Interviewer: The target is diaminopimelate epimerase: KITVLDPSPFYCSVDMGVPDDSPEKIKAAQSYPIKNQEIEINGEKVTITSLFLGTIHTVVFVENAREEVWKKRGELICHHPLFKEKTNVNFVEVVNEQELTVRTYERGVGWTLACGTGCCASYAVAKETGKISADQVVVHLEQGDLMISGEDTIQMAGPA

The starting nanobody, numbered sequentially, is: EVQLVESGGGLVQAGGSLRLSCAASGFTIRVSFMYWYRQAPGKEREWVAAISFSGDTKYADSVKGRFTISRDNSKNTVYLQMNSLKPEDTAVYYCNVVLFGKDGLEEHYWGQGTQVTVSS

A model of the two together, with the target as the first chain:
Amino acid sequence: KITVLDPSPFYCSVDMGVPDDSPEKIKAAQSYPIKNQEIEINGEKVTITSLFLGTIHTVVFVENAREEVWKKRGELICHHPLFKEKTNVNFVEVVNEQELTVRTYERGVGWTLACGTGCCASYAVAKETGKISADQVVVHLEQGDLMISGEDTIQMAGPA
Amino acid sequence: EVQLVESGGGLVQAGGSLRLSCAASGFTIRVSFMYWYRQAPGKEREWVAAISFSGDTKYADSVKGRFTISRDNSKNTVYLQMNSLKPEDTAVYYCNVVLFGKDGLEEHYWGQGTQVTVSS
Repeated sequence: KITVLDPSPFYCSVDMGVPDDSPEKIKAAQSYPIKNQEIEINGEKVTITSLFLGTIHTVVFVENAREEVWKKRGELICHHPLFKEKTNVNFVEVVNEQELTVRTYERGVGWTLACGTGCCASYAVAKETGKISADQVVVHLEQGDLMISGEDTIQMAGPA
Repeated sequence: EVQLVESGGGLVQAGGSLRLSCAASGFTIRVSFMYWYRQAPGKEREWVAAISFSGDTKYADSVKGRFTISRDNSKNTVYLQMNSLKPEDTAVYYCNVVLFGKDGLEEHYWGQGTQVTVSS
């Protein structure tokens, strides 16, 4: 039982839904999910995992998400023929079991400072591919931090 | 098992200070939203202070400038430094955490509370 006489909302929490890796939903040019799949961009191999969570997201795990190289590589992955309708590309650094750093190239927009659905997709992929086992993580974005949690459905929480 | 254990309460004269502690176990405060609430006799429990996973803080108007919430992630402990105490601060003080279950729903956990009594 909780009663608050003068509440000041500290955070907002949003149910972002259930991730969906179906090729139809992500508009993939293949009949099976994109999970830990190698593709080639400019002669380099990159491993990606894609899913739908609000929109189409692709995740790439990297050692340092803050590097400038990801801006161009994000553009190349976004326009890769595997994606019939392009994809948002999330470069994800696993800082530790409970912290991720994410930087995103958004389709139709370009490099952005914050992408909430991208953070949720990054968490979901990190869990699914075994990069983390925690049920709650902090995601560091350029504009600030979000807390992402959940197993069946993904919750995003941040400052109100 | 999630547990919160408050300590540091006691009897203090108006104008005095106390420091409350909330030792947490079963989760890490580093990735949590932590709160202090209080409940005076015959009144409803009210929010006092909050600290986020990023270290941002917020306070109820009645305690701004007098109370400071802080944390020590290495000890998994949250603190409430209470200065310039007034008789109206007399209450049981509770530590609270909001965690998200596997189904994504908010779950609130509470400590047992620690009594703070401010004499005039």

Designer: All structures and outcomes here are model predictions, untested by experiment.

Interviewer: Would p.Tyr35Phe be preferred over the starting design for engaging the target?

Designer: Yes, it is predicted to bind better. The starting design has no reliable pose, whereas Phe35 in CDR1 packs against target Phe10 and Tyr11. Dropping the hydroxyl probably suits that aromatic patch. This variant becomes the reference, our best design so far.

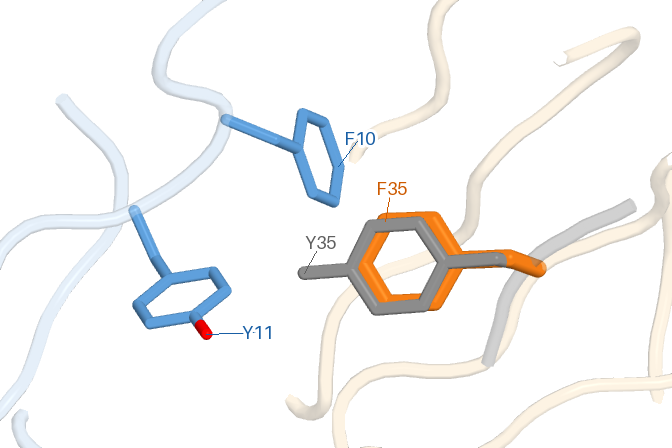
p.Tyr35Phe beside target Phe10 and Tyr11, with the old side chain gray, the new one orange and target residues blue. In every panel, a dashed line is a polar contact in that particular model; the discussion ignores those that don't recur across predictions.

Interviewer: How does p.Phe100Leu/p.Glu106Ala look for binding?

Designer: Very poor; predicted binding deteriorates sharply. In the reference's CDR3, Phe100 rests against target Ser13 and Met147, while Glu106 grazes target Tyr11. The variant cannot be placed confidently. Losing the ring may matter, but the two replacements are not separated.

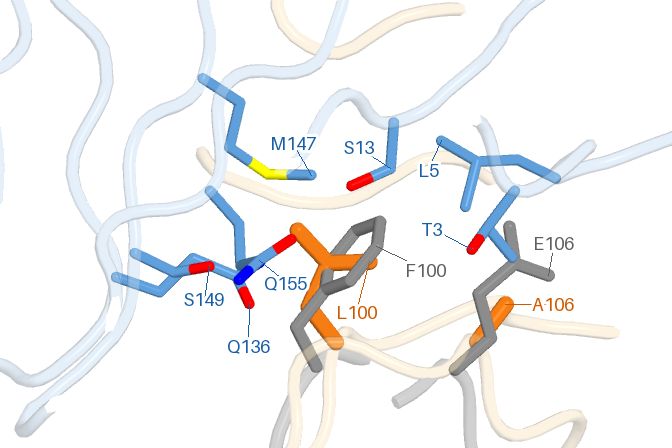
p.Phe100Leu/p.Glu106Ala with target Ser13, Gln136 and Met147.

Interviewer: Would p.Arg30Ser/p.Val31Tyr/p.Phe33Tyr/p.Phe35Tyr be a gain or a loss?

Designer: A large predicted loss, with no dependable pose. In the reference, Arg30 forms a salt bridge with target Glu99, Val31 contacts target Gln98 and Val138, and Phe33 and Phe35 share target Phe10 and Tyr11. Removing the charge and restoring the hydroxyl at 35 are both plausible causes.

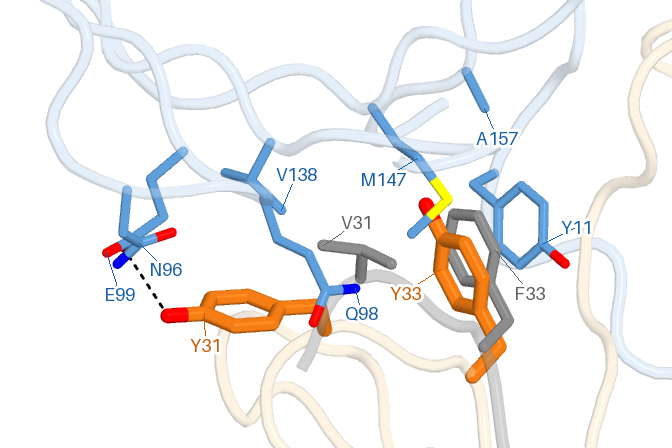
The p.Val31Tyr/p.Phe33Tyr replacements with target Tyr11, Gln98, Val138 and Met147.

Interviewer: Would p.Ser52Arg/p.Glu106Trp be preferred over the reference?

Designer: No, the reference is expected to bind far better. Its Ser52, in CDR2, lies against target Phe10, and its Glu106 brushes target Tyr11. Both new side chains are much bulkier and the pose becomes uncertain, so either may be crowding the interface.

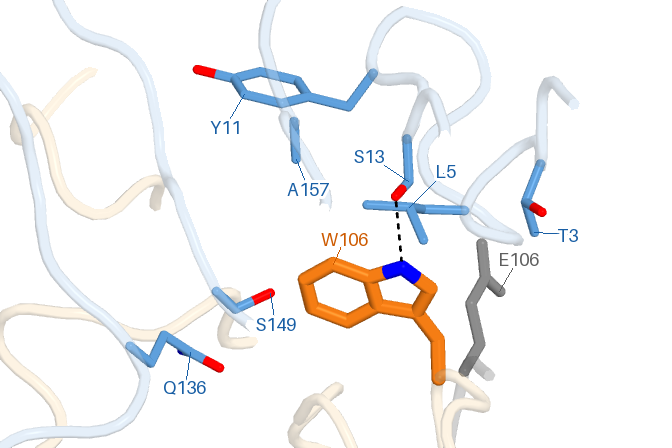
The p.Glu106Trp replacement with target Leu5, Tyr11 and Ser13.

Interviewer: How does p.Lys102Leu look?

Designer: Poor; modelled binding deteriorates. Lys102 in CDR3 packs and forms a salt bridge with target Glu151, and its backbone hydrogen-bonds to that of target Asp152. Leucine gives no trustworthy pose, probably because it cannot pair with this acidic loop.

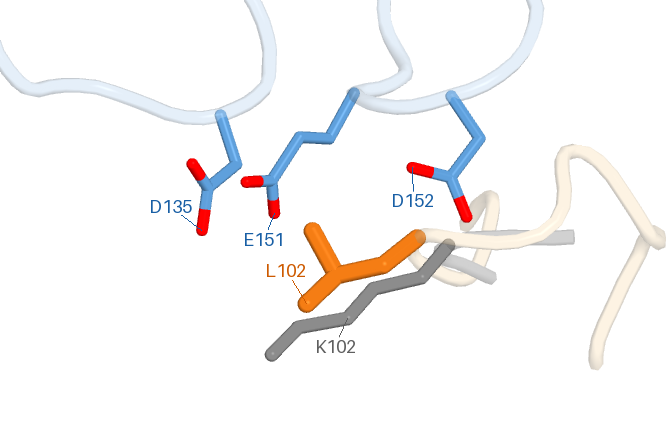
p.Lys102Leu with target Asp135, Glu151 and Asp152.

Interviewer: Would p.Lys102Arg be a gain or a loss?

Designer: Neither, by prediction. Arginine keeps the salt bridge to target Glu151, though not the packing or the backbone bond. Set beside leucine, this suggests that positive charge is what counts here. The reference keeps its lysine.

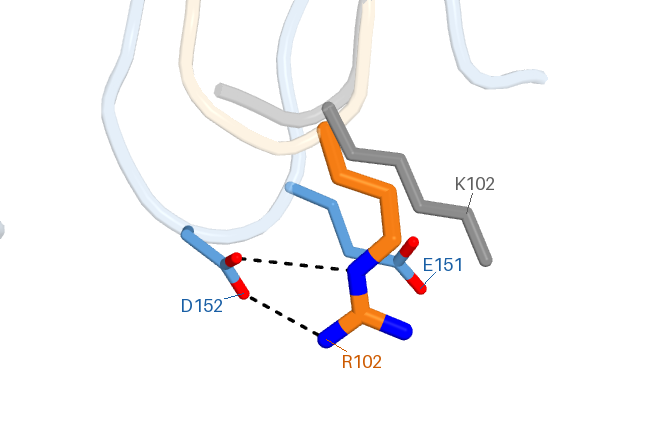
p.Lys102Arg with target Glu151 and Asp152.

Interviewer: Would p.Leu99Asn be preferred over the reference?

Designer: Yes, it is computed to bind better and becomes the reference. Either side chain at this CDR3 position only skims target Gln136. Elsewhere, binder Ser54 gains contact with target Asp145, while binder Phe33 leaves target Met147 and binder Lys102 loses its bond to target Asp152. These shifts do not clearly explain the improvement.

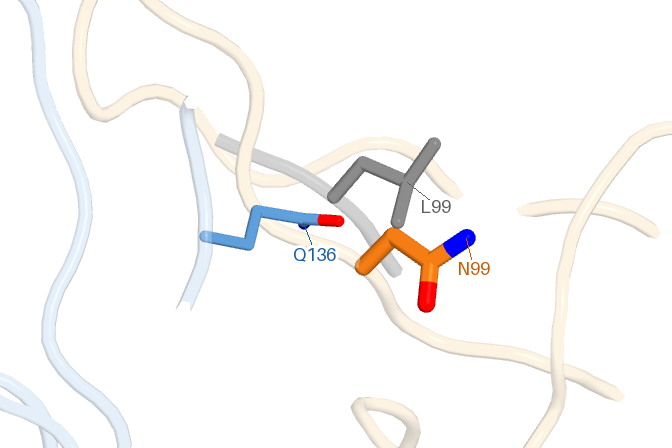
p.Leu99Asn beside target Gln136.

Interviewer: How does p.Val31Gly/p.Phe33Tyr/p.Phe35Tyr/p.Gly55Asp look?

Designer: Very poor; predicted binding falls steeply and no pose is convincing. Glycine removes the side chain that meets target Gln98 and Gln136, and both rings on target Phe10 and Tyr11 acquire hydroxyls. Binder Gly55 has no lasting contact to lose. Tyr35 again accompanies an uncertain pose, though it is not isolated here.

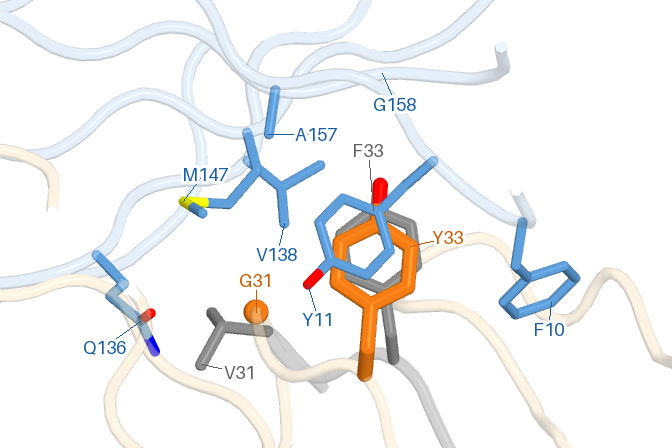
The p.Val31Gly/p.Phe33Tyr replacements with target Phe10, Tyr11, Gln136 and Val138.

Interviewer: Would p.Val31Phe/p.Phe33Tyr be a gain or a loss?

Designer: A predicted gain, and both carry forward. Phe31 keeps valine's contacts with target Gln98 and Gln136 and also reaches Val137, Val138 and Met147. Tyr33 stays on target Phe10 and Tyr11 but leaves Gly158. In CDR3, the Gly101 backbone gains a hydrogen bond to target Gln136, and Lys102 shifts its backbone bond from target Glu151 to Gly150. The wider hydrophobic contact may help, although neither replacement is tested alone. Tyr33 is evidently tolerated in this setting.

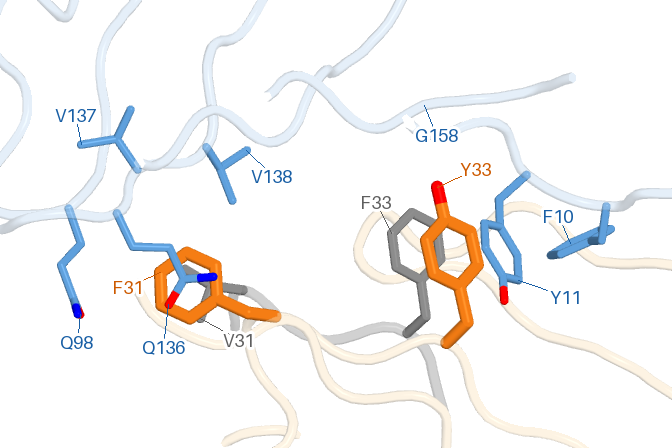
p.Val31Phe/p.Phe33Tyr with target Phe10, Tyr11, Gln98, Gln136, Val137 and Val138.

Interviewer: Would p.Met34Ile/p.Gly101Ser/p.Asp103Ser/p.Leu105Glu be preferred over the reference?

Designer: Yes, it is expected to bind better, so all four enter the reference. Ser101 preserves the backbone bond to target Gln136. Asp103 lightly touches target Ser149 and Gln155, whereas Ser103 grazes Gly150 and Thr153. Binder positions 34 and 105 make no persistent contact before or after. The contacts leave this gain unexplained.

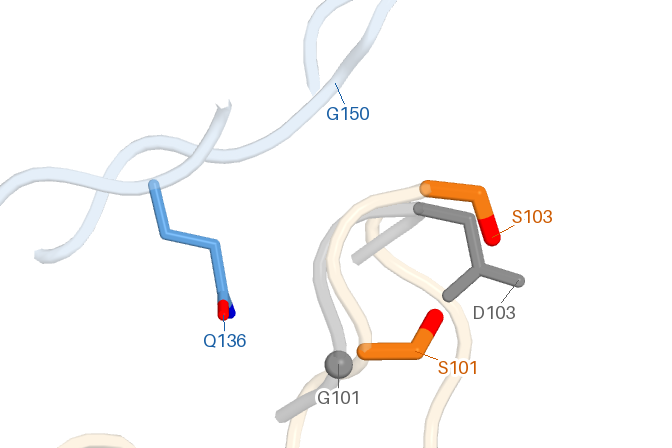
The p.Gly101Ser/p.Asp103Ser replacements with target Gln136 and Gly150.

Interviewer: How does p.Arg30Asp/p.Ser54Lys look?

Designer: Very poor; computed binding deteriorates greatly. Lys54 keeps serine's contact with target Asp145 and adds a salt bridge, but Asp30 gives up arginine's bridge to target Glu99. Binder Phe31, Phe100 and Ser101 also lose contacts with target Val137, Tyr11 and Gln136, respectively. An acid near Glu99 may be repelled, and the new charge pair does not rescue the variant.

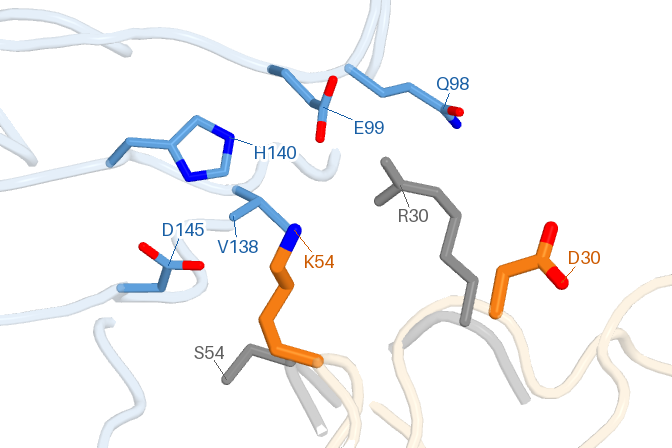
p.Arg30Asp/p.Ser54Lys with target Glu99 and Asp145.

Interviewer: Would p.Phe31Ser/p.Glu106Val be a gain or a loss?

Designer: A large predicted loss, leaving the pose unresolved. Serine is presumably too small to cover target Gln98, Gln136, Val137 and Met147 as Phe31 does. Glu106 by now packs against and hydrogen-bonds to target Tyr11, and valine's side chain cannot make that bond. Either could be responsible.

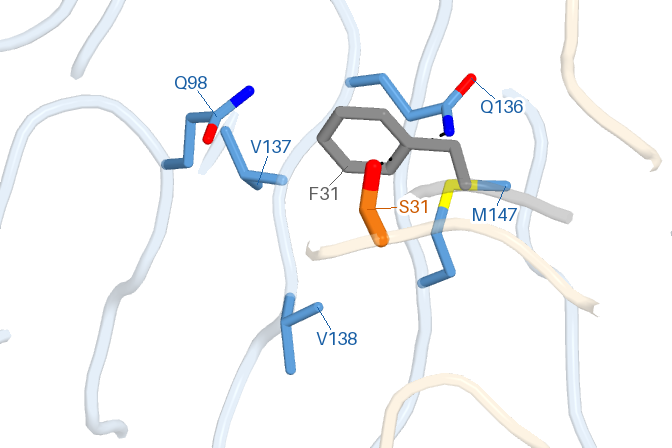
The p.Phe31Ser replacement with target Gln98, Gln136, Val137 and Met147.

Interviewer: Would p.Ser32Phe/p.Tyr33Arg/p.Phe53Gly/p.Ser103Thr be preferred over the reference?

Designer: No, the reference is predicted to bind far better, and the variant has no credible placement. Two rings disappear: Tyr33 from target Phe10 and Tyr11, and CDR2's Phe53 from target Val138, Asp145, Leu146 and Met147. That seems the likeliest cause, since binder Ser32 and Ser103 make only glancing contacts, but added bulk at 32 could contribute.

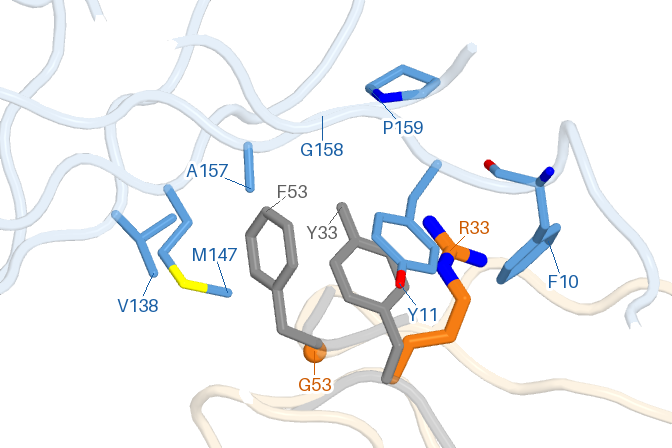
The p.Tyr33Arg/p.Phe53Gly replacements laid onto the reference pose, with target Phe10, Tyr11, Val138 and Met147.

Interviewer: How does p.Ser32Arg/p.Ser52Asn look?

Designer: Very poor; expected binding drops markedly. Position 32 trades a faint contact with target Met147 for one with Gln136, and Asn52 stays against target Phe10. Despite some new contacts elsewhere, binder Phe31 loses target Gln136, Val137 and Met147 while picking up Glu99. The larger side chains may push that ring off its patch.

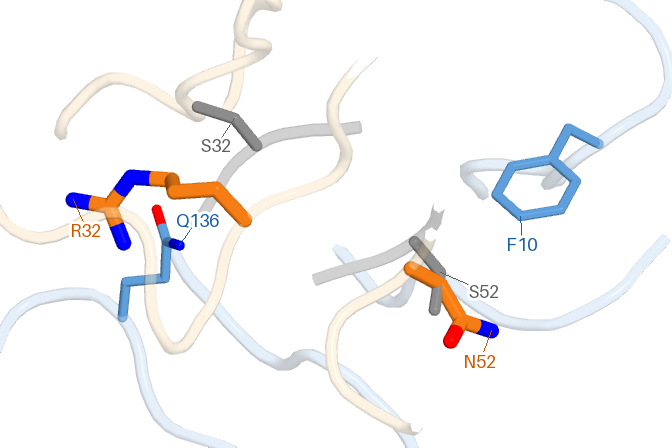
p.Ser32Arg/p.Ser52Asn with target Phe10 and Gln136.

Interviewer: Would p.Ser52Thr be a gain or a loss?

Designer: A predicted loss. Both residues sit against target Phe10, so the contacts do not show why. Space may be too tight for an extra methyl group, which would also fit the results with arginine and asparagine here.

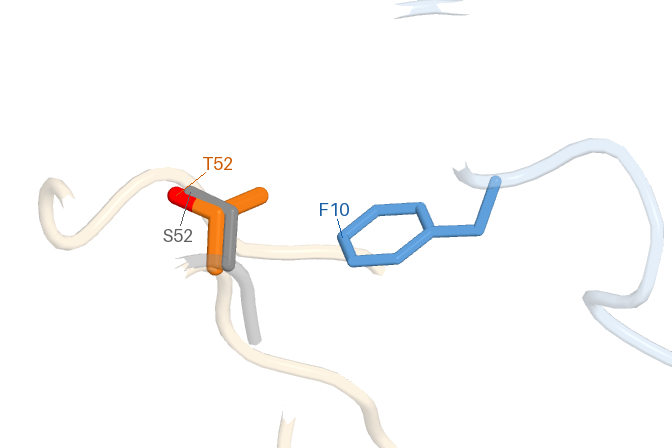
p.Ser52Thr beside target Phe10.

Interviewer: Which design is best overall?

Designer: The one carrying p.Val31Phe/p.Phe33Tyr/p.Met34Ile/p.Tyr35Phe/p.Leu99Asn/p.Gly101Ser/p.Asp103Ser/p.Leu105Glu. It has a confidently modelled interface and is predicted to bind far better than the start.

Its sequence is: EVQLVESGGGLVQAGGSLRLSCAASGFTIRFSYIFWYRQAPGKEREWVAAISFSGDTKYADSVKGRFTISRDNSKNTVYLQMNSLKPEDTAVYYCNVVNFSKSGEEEHYWGQGTQVTVSS

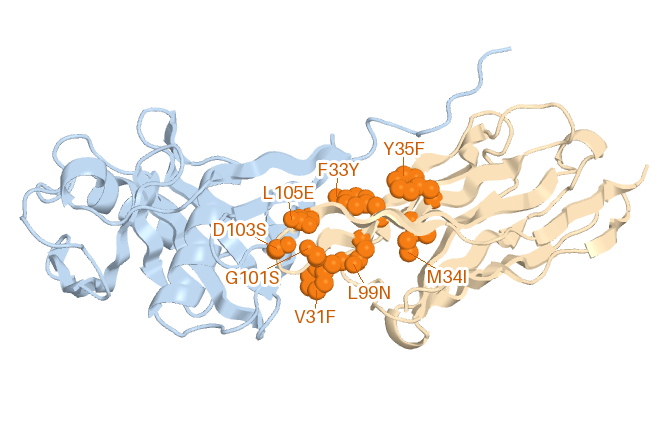
The whole final complex, with the target pale blue, the binder pale orange and side chains that differ from the start as orange spheres.

Interviewer: What does this target want from a binder?

Designer: The predictions favor aromatic rings on two patches. Binder Tyr33 and Phe35 cover target Phe10 and Tyr11, with framework Trp47 on nearby target Pro7. Binder Phe31 and Phe53 cover the target strands bearing Val137, Val138 and Met147, and binder Phe100 spans both patches.

Around them, the predictions favor binder Arg30 opposite target Glu99, a positive side chain at binder 102, Glu106 bonding to target Tyr11, and CDR3 backbone bonds to target Gln136 and Gly150. Small serines appear to suit binder positions 32 and 52.

They disfavor tyrosine at 35, leucine at 102 and enlarging 52, each tested alone. On the weaker evidence of combined replacements, they also disfavor removing the interface rings, adding bulk at 32 or placing an acid at 30.